# Mutating a minibinder against a bacterial Death-on-curing family protein

The target is a Death-on-curing family protein from bacteria: MSNIVFIPKDIILYSHDQLIQLYGGSSGIRDIKLLESALEQPKATFGGTYLHDTIFKMAATYGFHLCNNHPFIDGNKRISLVAMDIFLQRNGYEIVATEKETYKTIMQLSTGNLSKEQLTSWLLENTKSV

The starting minibinder is: MKEILKGLDDDERYQVLRALYFFASLPPFEGFDDNGNELSEEEYKKRKKKIEKVKKKIKKYLE

The two are predicted to dock like this:
Amino acid sequence: MSNIVFIPKDIILYSHDQLIQLYGGSSGIRDIKLLESALEQPKATFGGTYLHDTIFKMAATYGFHLCNNHPFIDGNKRISLVAMDIFLQRNGYEIVATEKETYKTIMQLSTGNLSKEQLTSWLLENTKSV
Amino acid sequence: MKEILKGLDDDERYQVLRALYFFASLPPFEGFDDNGNELSEEEYKKRKKKIEKVKKKIKKYLE
């Protein structure tokens, strides 16, 4: 039983706005309900316990649903990566993968070729304690 | 989009900026939009300039 520090929606929106300013593209939310759904999945419980029972499963759940729900007009791949790193940082970790490995992973995720479980394993192998 | 993030504490701001710094220029994000459409040469140069300015600002904050 640990205190999990989830990501407030406002931090996701700020981060996404910064990503659009950095990389260009259209700002805005394509579907607010899909955004809210993606942000609630890591918090999901059954019988009073988290369904995603590790920090890494929760981080992967953020990344998976933000990427695949497509809640924003643009920037869904990048916000997926950013959200996973922010969540991990809030809970004592940070992602340390190389650019090449990160690119490979997010492309596999976005094309439906990486499961949530595989993404969890990737995070375990590519993070450090802070 | 509103200015939603007034009142981030210093740790929260660092966490966001660190994440942005590490993922700001990952390929193939340069040269393509999120939908896979090729950017024009002019738009690519514009984004590259913006990225470098923001990375410099973020780097100073992270010091």

Every structure and effect described here comes from computational prediction rather than measurement.

## 1. L8->F/A24->L

The binder's L8 sits in a loop against target I11, while its A24, on helix 2, makes a backbone hydrogen bond to target Y23. The binder bearing L8->F/A24->L is predicted to stick better than the starting design, and both mutations are kept.

F8 now spreads across target D10, I11 and Y14, and L24 rests against target L22 and Y23. The larger side chains probably bury more nonpolar surface, though their contributions cannot be separated.

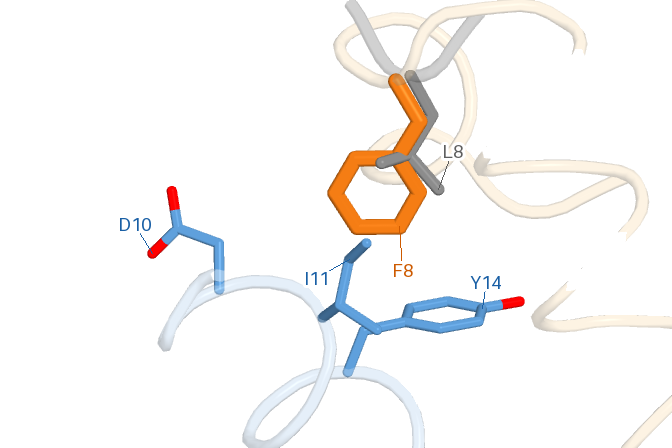
L8->F beside target D10, I11 and Y14, with the old side chain gray, the new one orange and target residues blue. The close-ups each come from a single predicted structure, whose polar contacts are dashed; the description keeps to bonds found in a majority of the models.

## 2. G36->D

The binder's G36 lies in a loop with no lasting target contact. Adding G36->D to the best design so far leaves its predicted grip unchanged, so the mutation is set aside.

The aspartate forms a salt bridge with target K77, while binder F29 loses contact with that lysine. An exposed charge pair may barely repay the cost of displacing water.

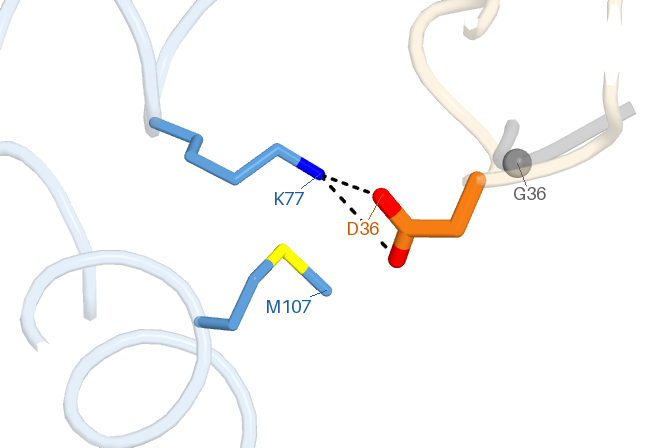
G36->D with target K77 and M107.

## 3. L24->I

On binder helix 2, L24 touches target L22 and Y23. Predicted affinity with L24->I shows no real departure from the best design so far, and leucine stays.

Isoleucine keeps the contact with target Y23 but gives up L22, suggesting that this position tolerates some variation in hydrophobic shape.

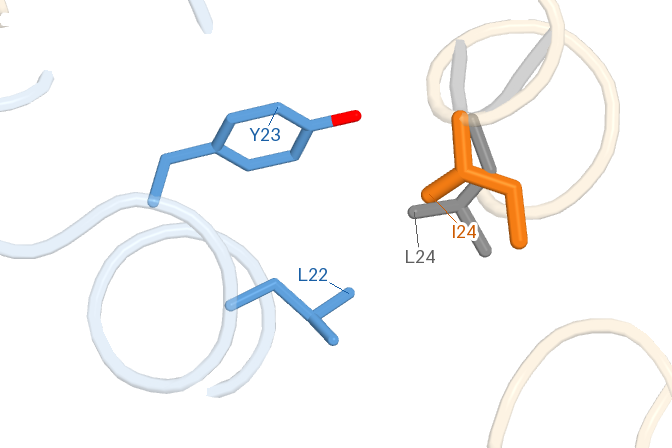
L24->I next to target L22 and Y23.

## 4. E30->I

E30, on binder helix 3, only grazes target Y23. With E30->I, computed binding comes out about equal to that of the best design so far, and the mutation is dropped.

Isoleucine reaches the tyrosine no better than glutamate does. A greasier side chain presumably offers little where there is so little to bury.

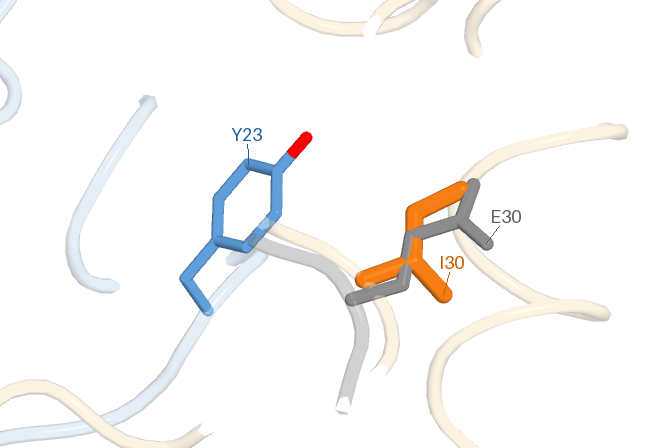
E30->I with target Y23.

## 5. F8->M/F22->W/I51->E

The binder's loop residue F8 covers target D10, I11 and Y14. Its F22, on helix 2, contacts target L81, I95 and T102, and its I51, on helix 4, leans on target Y23. Predicted binding under F8->M/F22->W/I51->E is severely impaired, and all three are discarded.

The binder has no reliable placement, so there are no new contacts to read. Losing an aromatic ring, crowding a hydrophobic patch or putting a charge against a tyrosine could each be responsible.

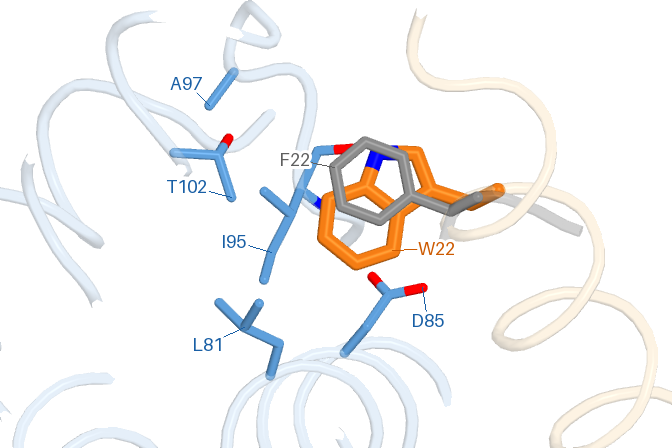
F22->W among target L81, D85, I95, A97 and T102.

## 6. A19->K/L20->V

On binder helix 2, A19 lies against target D85 and I86, and L20 against target Q18 and L19. The binder bearing A19->K/L20->V is expected to stick far worse than the best design so far, so neither mutation is kept.

No trustworthy bound arrangement emerges. Lysine might seem a good partner for target D85, but it probably cannot fit where a methyl group sits. The shorter valine may also sacrifice packing.

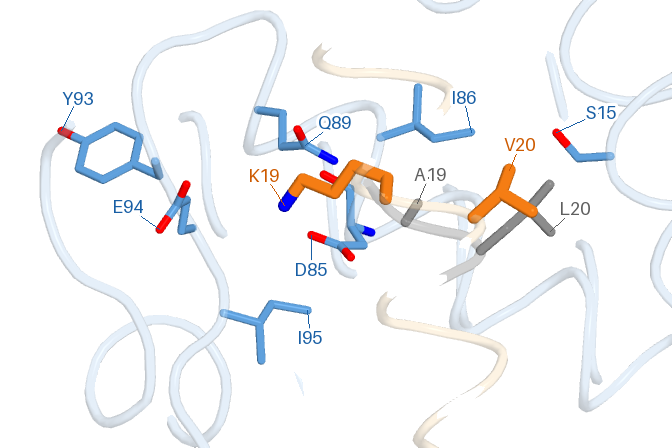
A19->K/L20->V laid onto the earlier design's pose, with target residues including S15, D85, I86 and Q89.

## 7. F8->W/N35->D

Both binder positions are in loops: F8 touches target D10, I11 and Y14, whereas N35 has no steady partner. Grafting F8->W/N35->D onto the best design so far loosens its modelled grip, and the pair is dropped.

W8 hydrogen-bonds to target D10 and still meets I11 and Y14, while binder D35 finds no regular contact. These contacts do not explain the decline, which could come from either mutation.

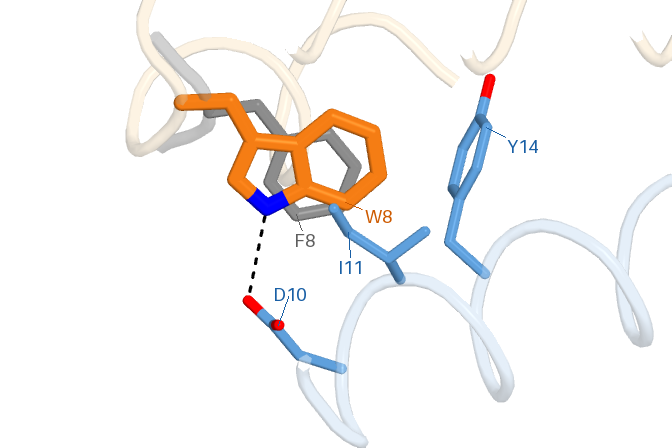
F8->W beside target D10, I11 and Y14.

## 8. Q15->H/F22->T

On binder helix 2, Q15 packs against and hydrogen-bonds to target Q89 and R90, while F22 contacts target L81, I95 and T102. For Q15->H/F22->T, predicted affinity declines from the best design so far, and neither is retained.

H15 keeps the packing but loses the hydrogen bonds. T22 gives up the phenylalanine's contacts and merely brushes target D85. Either loss could matter, and a new salt bridge from binder D11 to target R90 apparently fails to compensate.

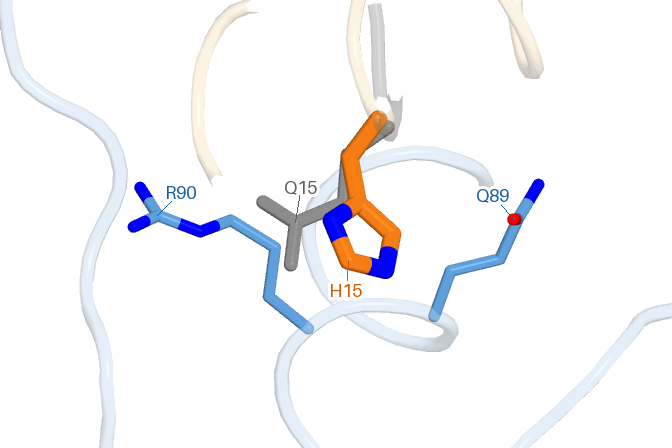
Q15->H with target Q89 and R90.

## 9. A19->N/E30->R/K50->T

The binder's A19, on helix 2, touches target D85 and I86, and its E30, on helix 3, skims target Y23. Its K50, on helix 4, hydrogen-bonds to the backbone of target Q21 and lies along L22. With A19->N/E30->R/K50->T, computed binding comes out far weaker than for the best design so far, which stays in place.

The binder cannot be positioned with confidence. As in design 6, enlarging A19 may crowd the interface, although accompanying mutations cloud the comparison both times.

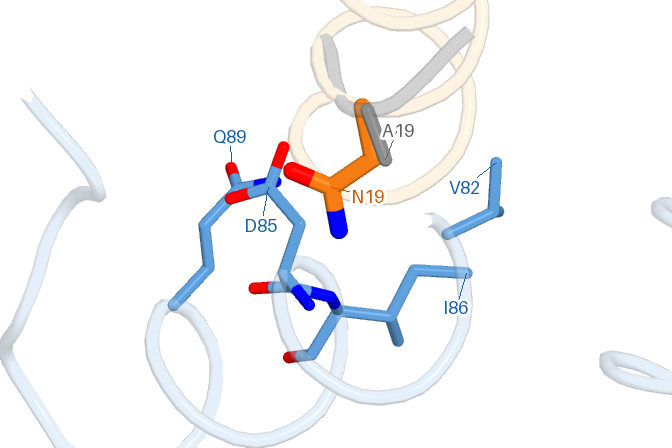
A19->N laid onto the earlier design's pose, with target V82, D85, I86 and Q89.

## 10. V16->I

V16, on binder helix 2, nestles against target I11 and Y14. Predicted binding under V16->I is improved, and this becomes the best design so far.

Isoleucine touches the same two residues. Its extra carbon plausibly fills the space more snugly while preserving valine's branched, nonpolar character.

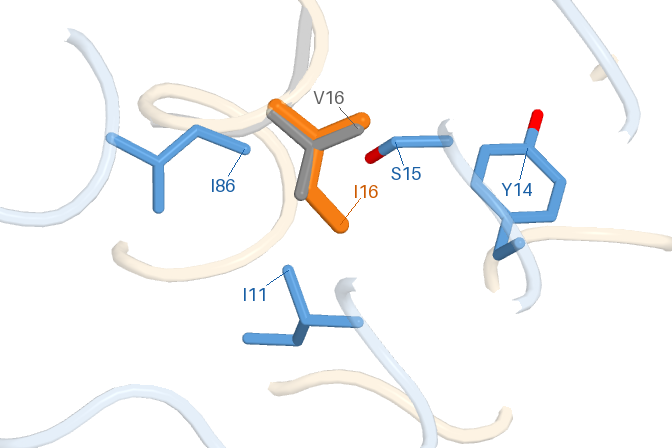
V16->I among target I11, Y14, S15 and I86.

## 11. Y14->N

The binder's own Y14, on helix 2, makes only glancing contact with target Q89. The binder bearing Y14->N is predicted to stick about as well as the best design so far, and the mutation is not adopted.

Asparagine is equally peripheral. Binder R18 also loses its salt bridge to target E94, which suggests that this charge pair is dispensable.

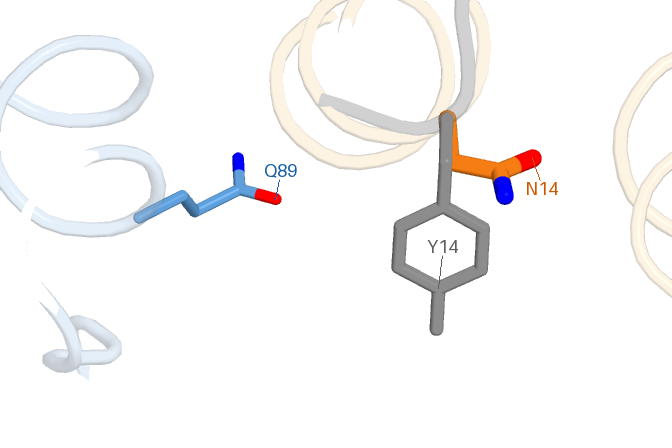
The binder's Y14->N with target Q89.

## 12. I16->Y/L20->R

On binder helix 2, I16 meets target I11 and Y14, and L20 meets target Q18 and L19. Introducing I16->Y/L20->R into the best design so far greatly loosens its predicted grip, so both are discarded.

The binder adopts a different pose, in which neither new residue holds a steady contact. A bulky ring, a long charged side chain or both probably disrupt the close fit of this helix face.

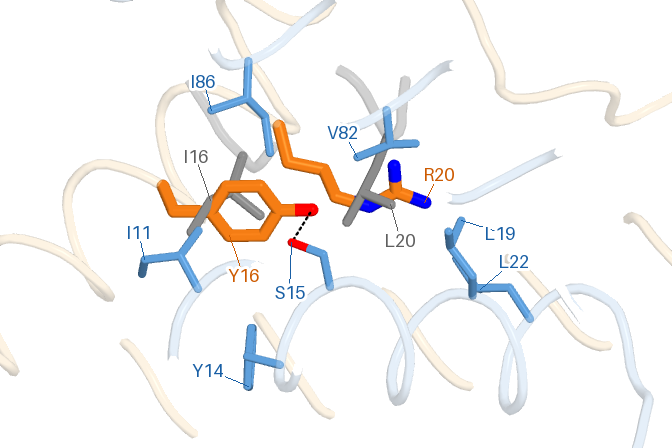
I16->Y/L20->R with target residues including I11, Y14, L19 and V82.

## 13. R18->P

R18, within binder helix 2, touches target Q89 and forms a salt bridge with target E94. Predicted affinity with R18->P falls far below that of the best design so far, and arginine stays.

No dependable pose is found. Since design 11 loses the salt bridge harmlessly, the likelier cause is the backbone: proline lacks an amide hydrogen and tends to break helices.

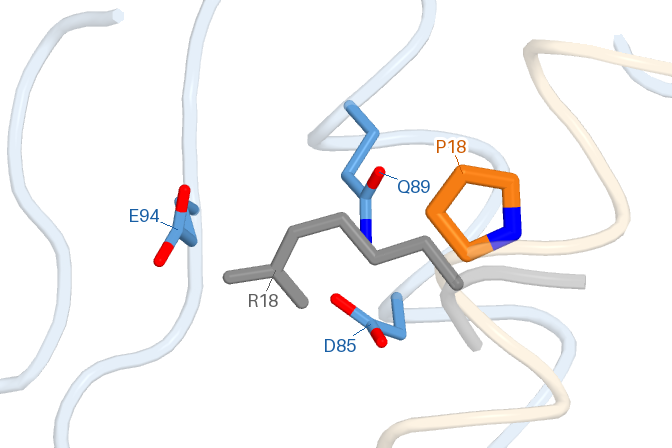
R18->P beside target D85, Q89 and E94.

## 14. P28->S

P28, on binder helix 3, rests against target Y103. With P28->S, modelled binding comes out stronger than for the best design so far, and the mutation is carried forward.

Serine keeps that contact, while binder F29 loses touch with target Y23. The contacts offer no clear explanation, though a less constrained backbone may let the helix settle better.

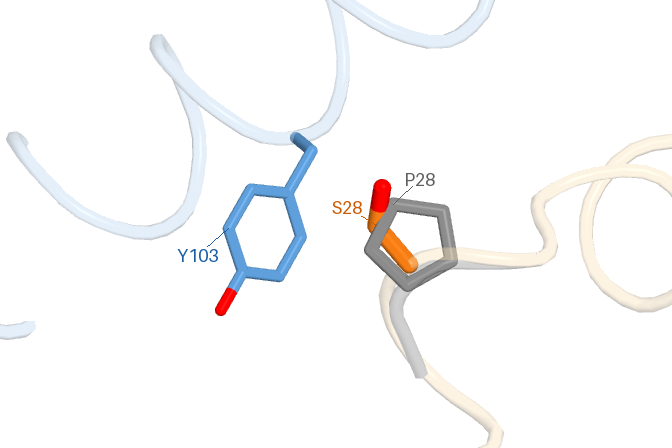
P28->S next to target Y103.

## 15. E30->T/F32->V/G36->D

The binder's E30, on helix 3, grazes target Y23. In the following loop, F32 scarcely reaches target R78 and Y103, and binder G36 has no stable contact. Predicted binding under E30->T/F32->V/G36->D is improved, and all three are kept.

T30 remains marginal, V32 makes a backbone hydrogen bond to target R78, and D36 pairs with target K77 while touching M107. Design 2 gains a similar hydrogen bond and salt bridge without benefit, so the gain may depend on the other mutations or on the combination.

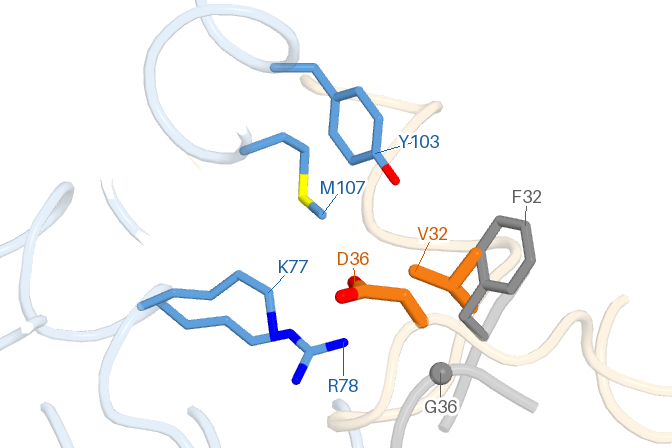
F32->V/G36->D with target K77, R78, Y103 and M107.

## 16. Y14->K/D34->V

The binder's Y14, on helix 2, brushes target Q89. Its loop residue D34 forms a salt bridge with target R78 and hydrogen bonds involving the backbone with G75 and K77, but sits close to the like charge of target D74. The binder bearing Y14->K/D34->V is predicted to stick better than the best design so far, and both are carried forward.

K14 still hardly touches the target, whereas V34 packs against target G25 and D74. Relief of charge repulsion may outweigh the lost polar bonds, although neither mutation is tested alone.

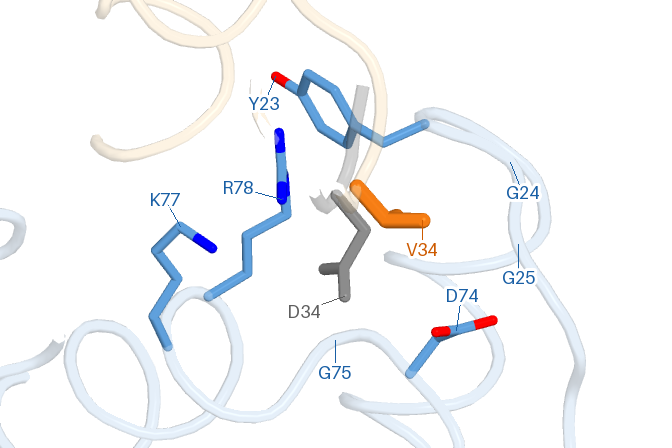
D34->V with target residues including G25, D74, K77 and R78.

## 17. G7->D

The binder's G7 occupies a loop and makes no persistent target contact. Adding G7->D to the best design so far leaves its predicted grip unchanged, and glycine stays.

Aspartate also finds no partner, probably because this position lies outside the interface.

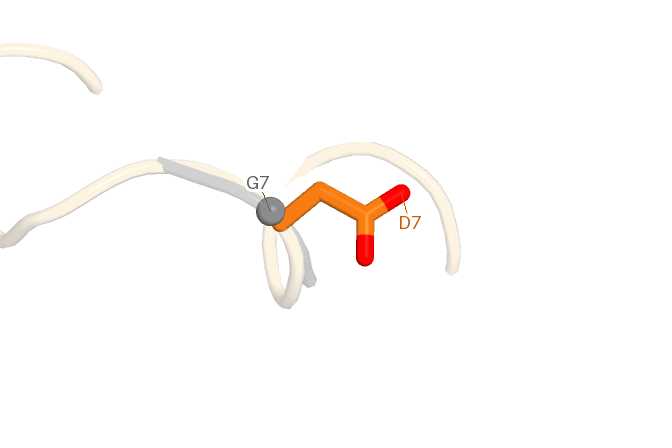
G7->D, with no target residue close enough to be drawn.

## What this target wants from a binder

The best design overall is design 16, predicted to bind far better than the start, with a confidently modelled interface. It carries L8->F/Y14->K/V16->I/A24->L/P28->S/E30->T/F32->V/D34->V/G36->D.

Its sequence is: MKEILKGFDDDERKQILRALYFFLSLPSFTGVDVNDNELSEEEYKKRKKKIEKVKKKIKKYLE

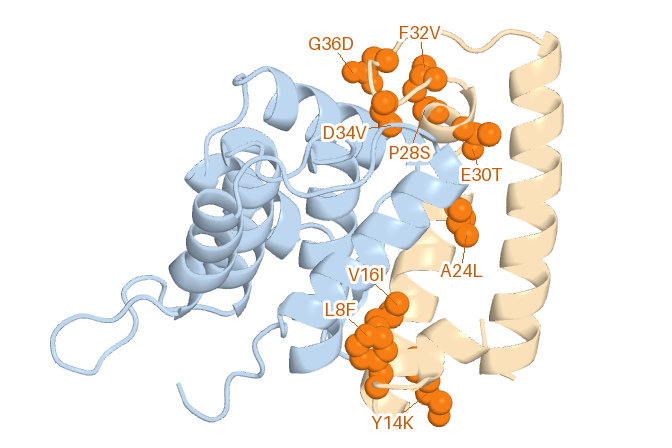
The whole final complex, with the target pale blue, the binder pale orange and side chains that differ from the start as orange spheres.

The predictions favor an unbroken helix 2 with a closely fitted nonpolar face: isoleucine at 16, a small alanine at 19, leucine at 20, and leucine or isoleucine at 24. Binder F22 and F23 cover the patch around target L81, while F8 extends the interface over target I11 and Y14. Glutamine at 15 supplies hydrogen bonds to target Q89 and R90. Several of these preferences are inferred from combined mutations.

Further along the binder, the predictions favor serine over proline at 28, which in the final model hydrogen-bonds to target E99, beside the aromatic F29 on target R78, Y103 and I106. The favored loop has valine at 32, an uncharged valine at 34 beside target D74, and aspartate at 36 near target K77. On helix 4, binder R47, K50, I51 and V54 cover target Q21 to Y23.

The changes the predictions argue against are proline within helix 2 and, less certainly, enlarging position 19, bulky polar or charged residues at 16 and 20, and replacing phenylalanine at 8 or 22. The single mutations tried at the peripheral binder positions 7, 14 and 30 make little predicted difference.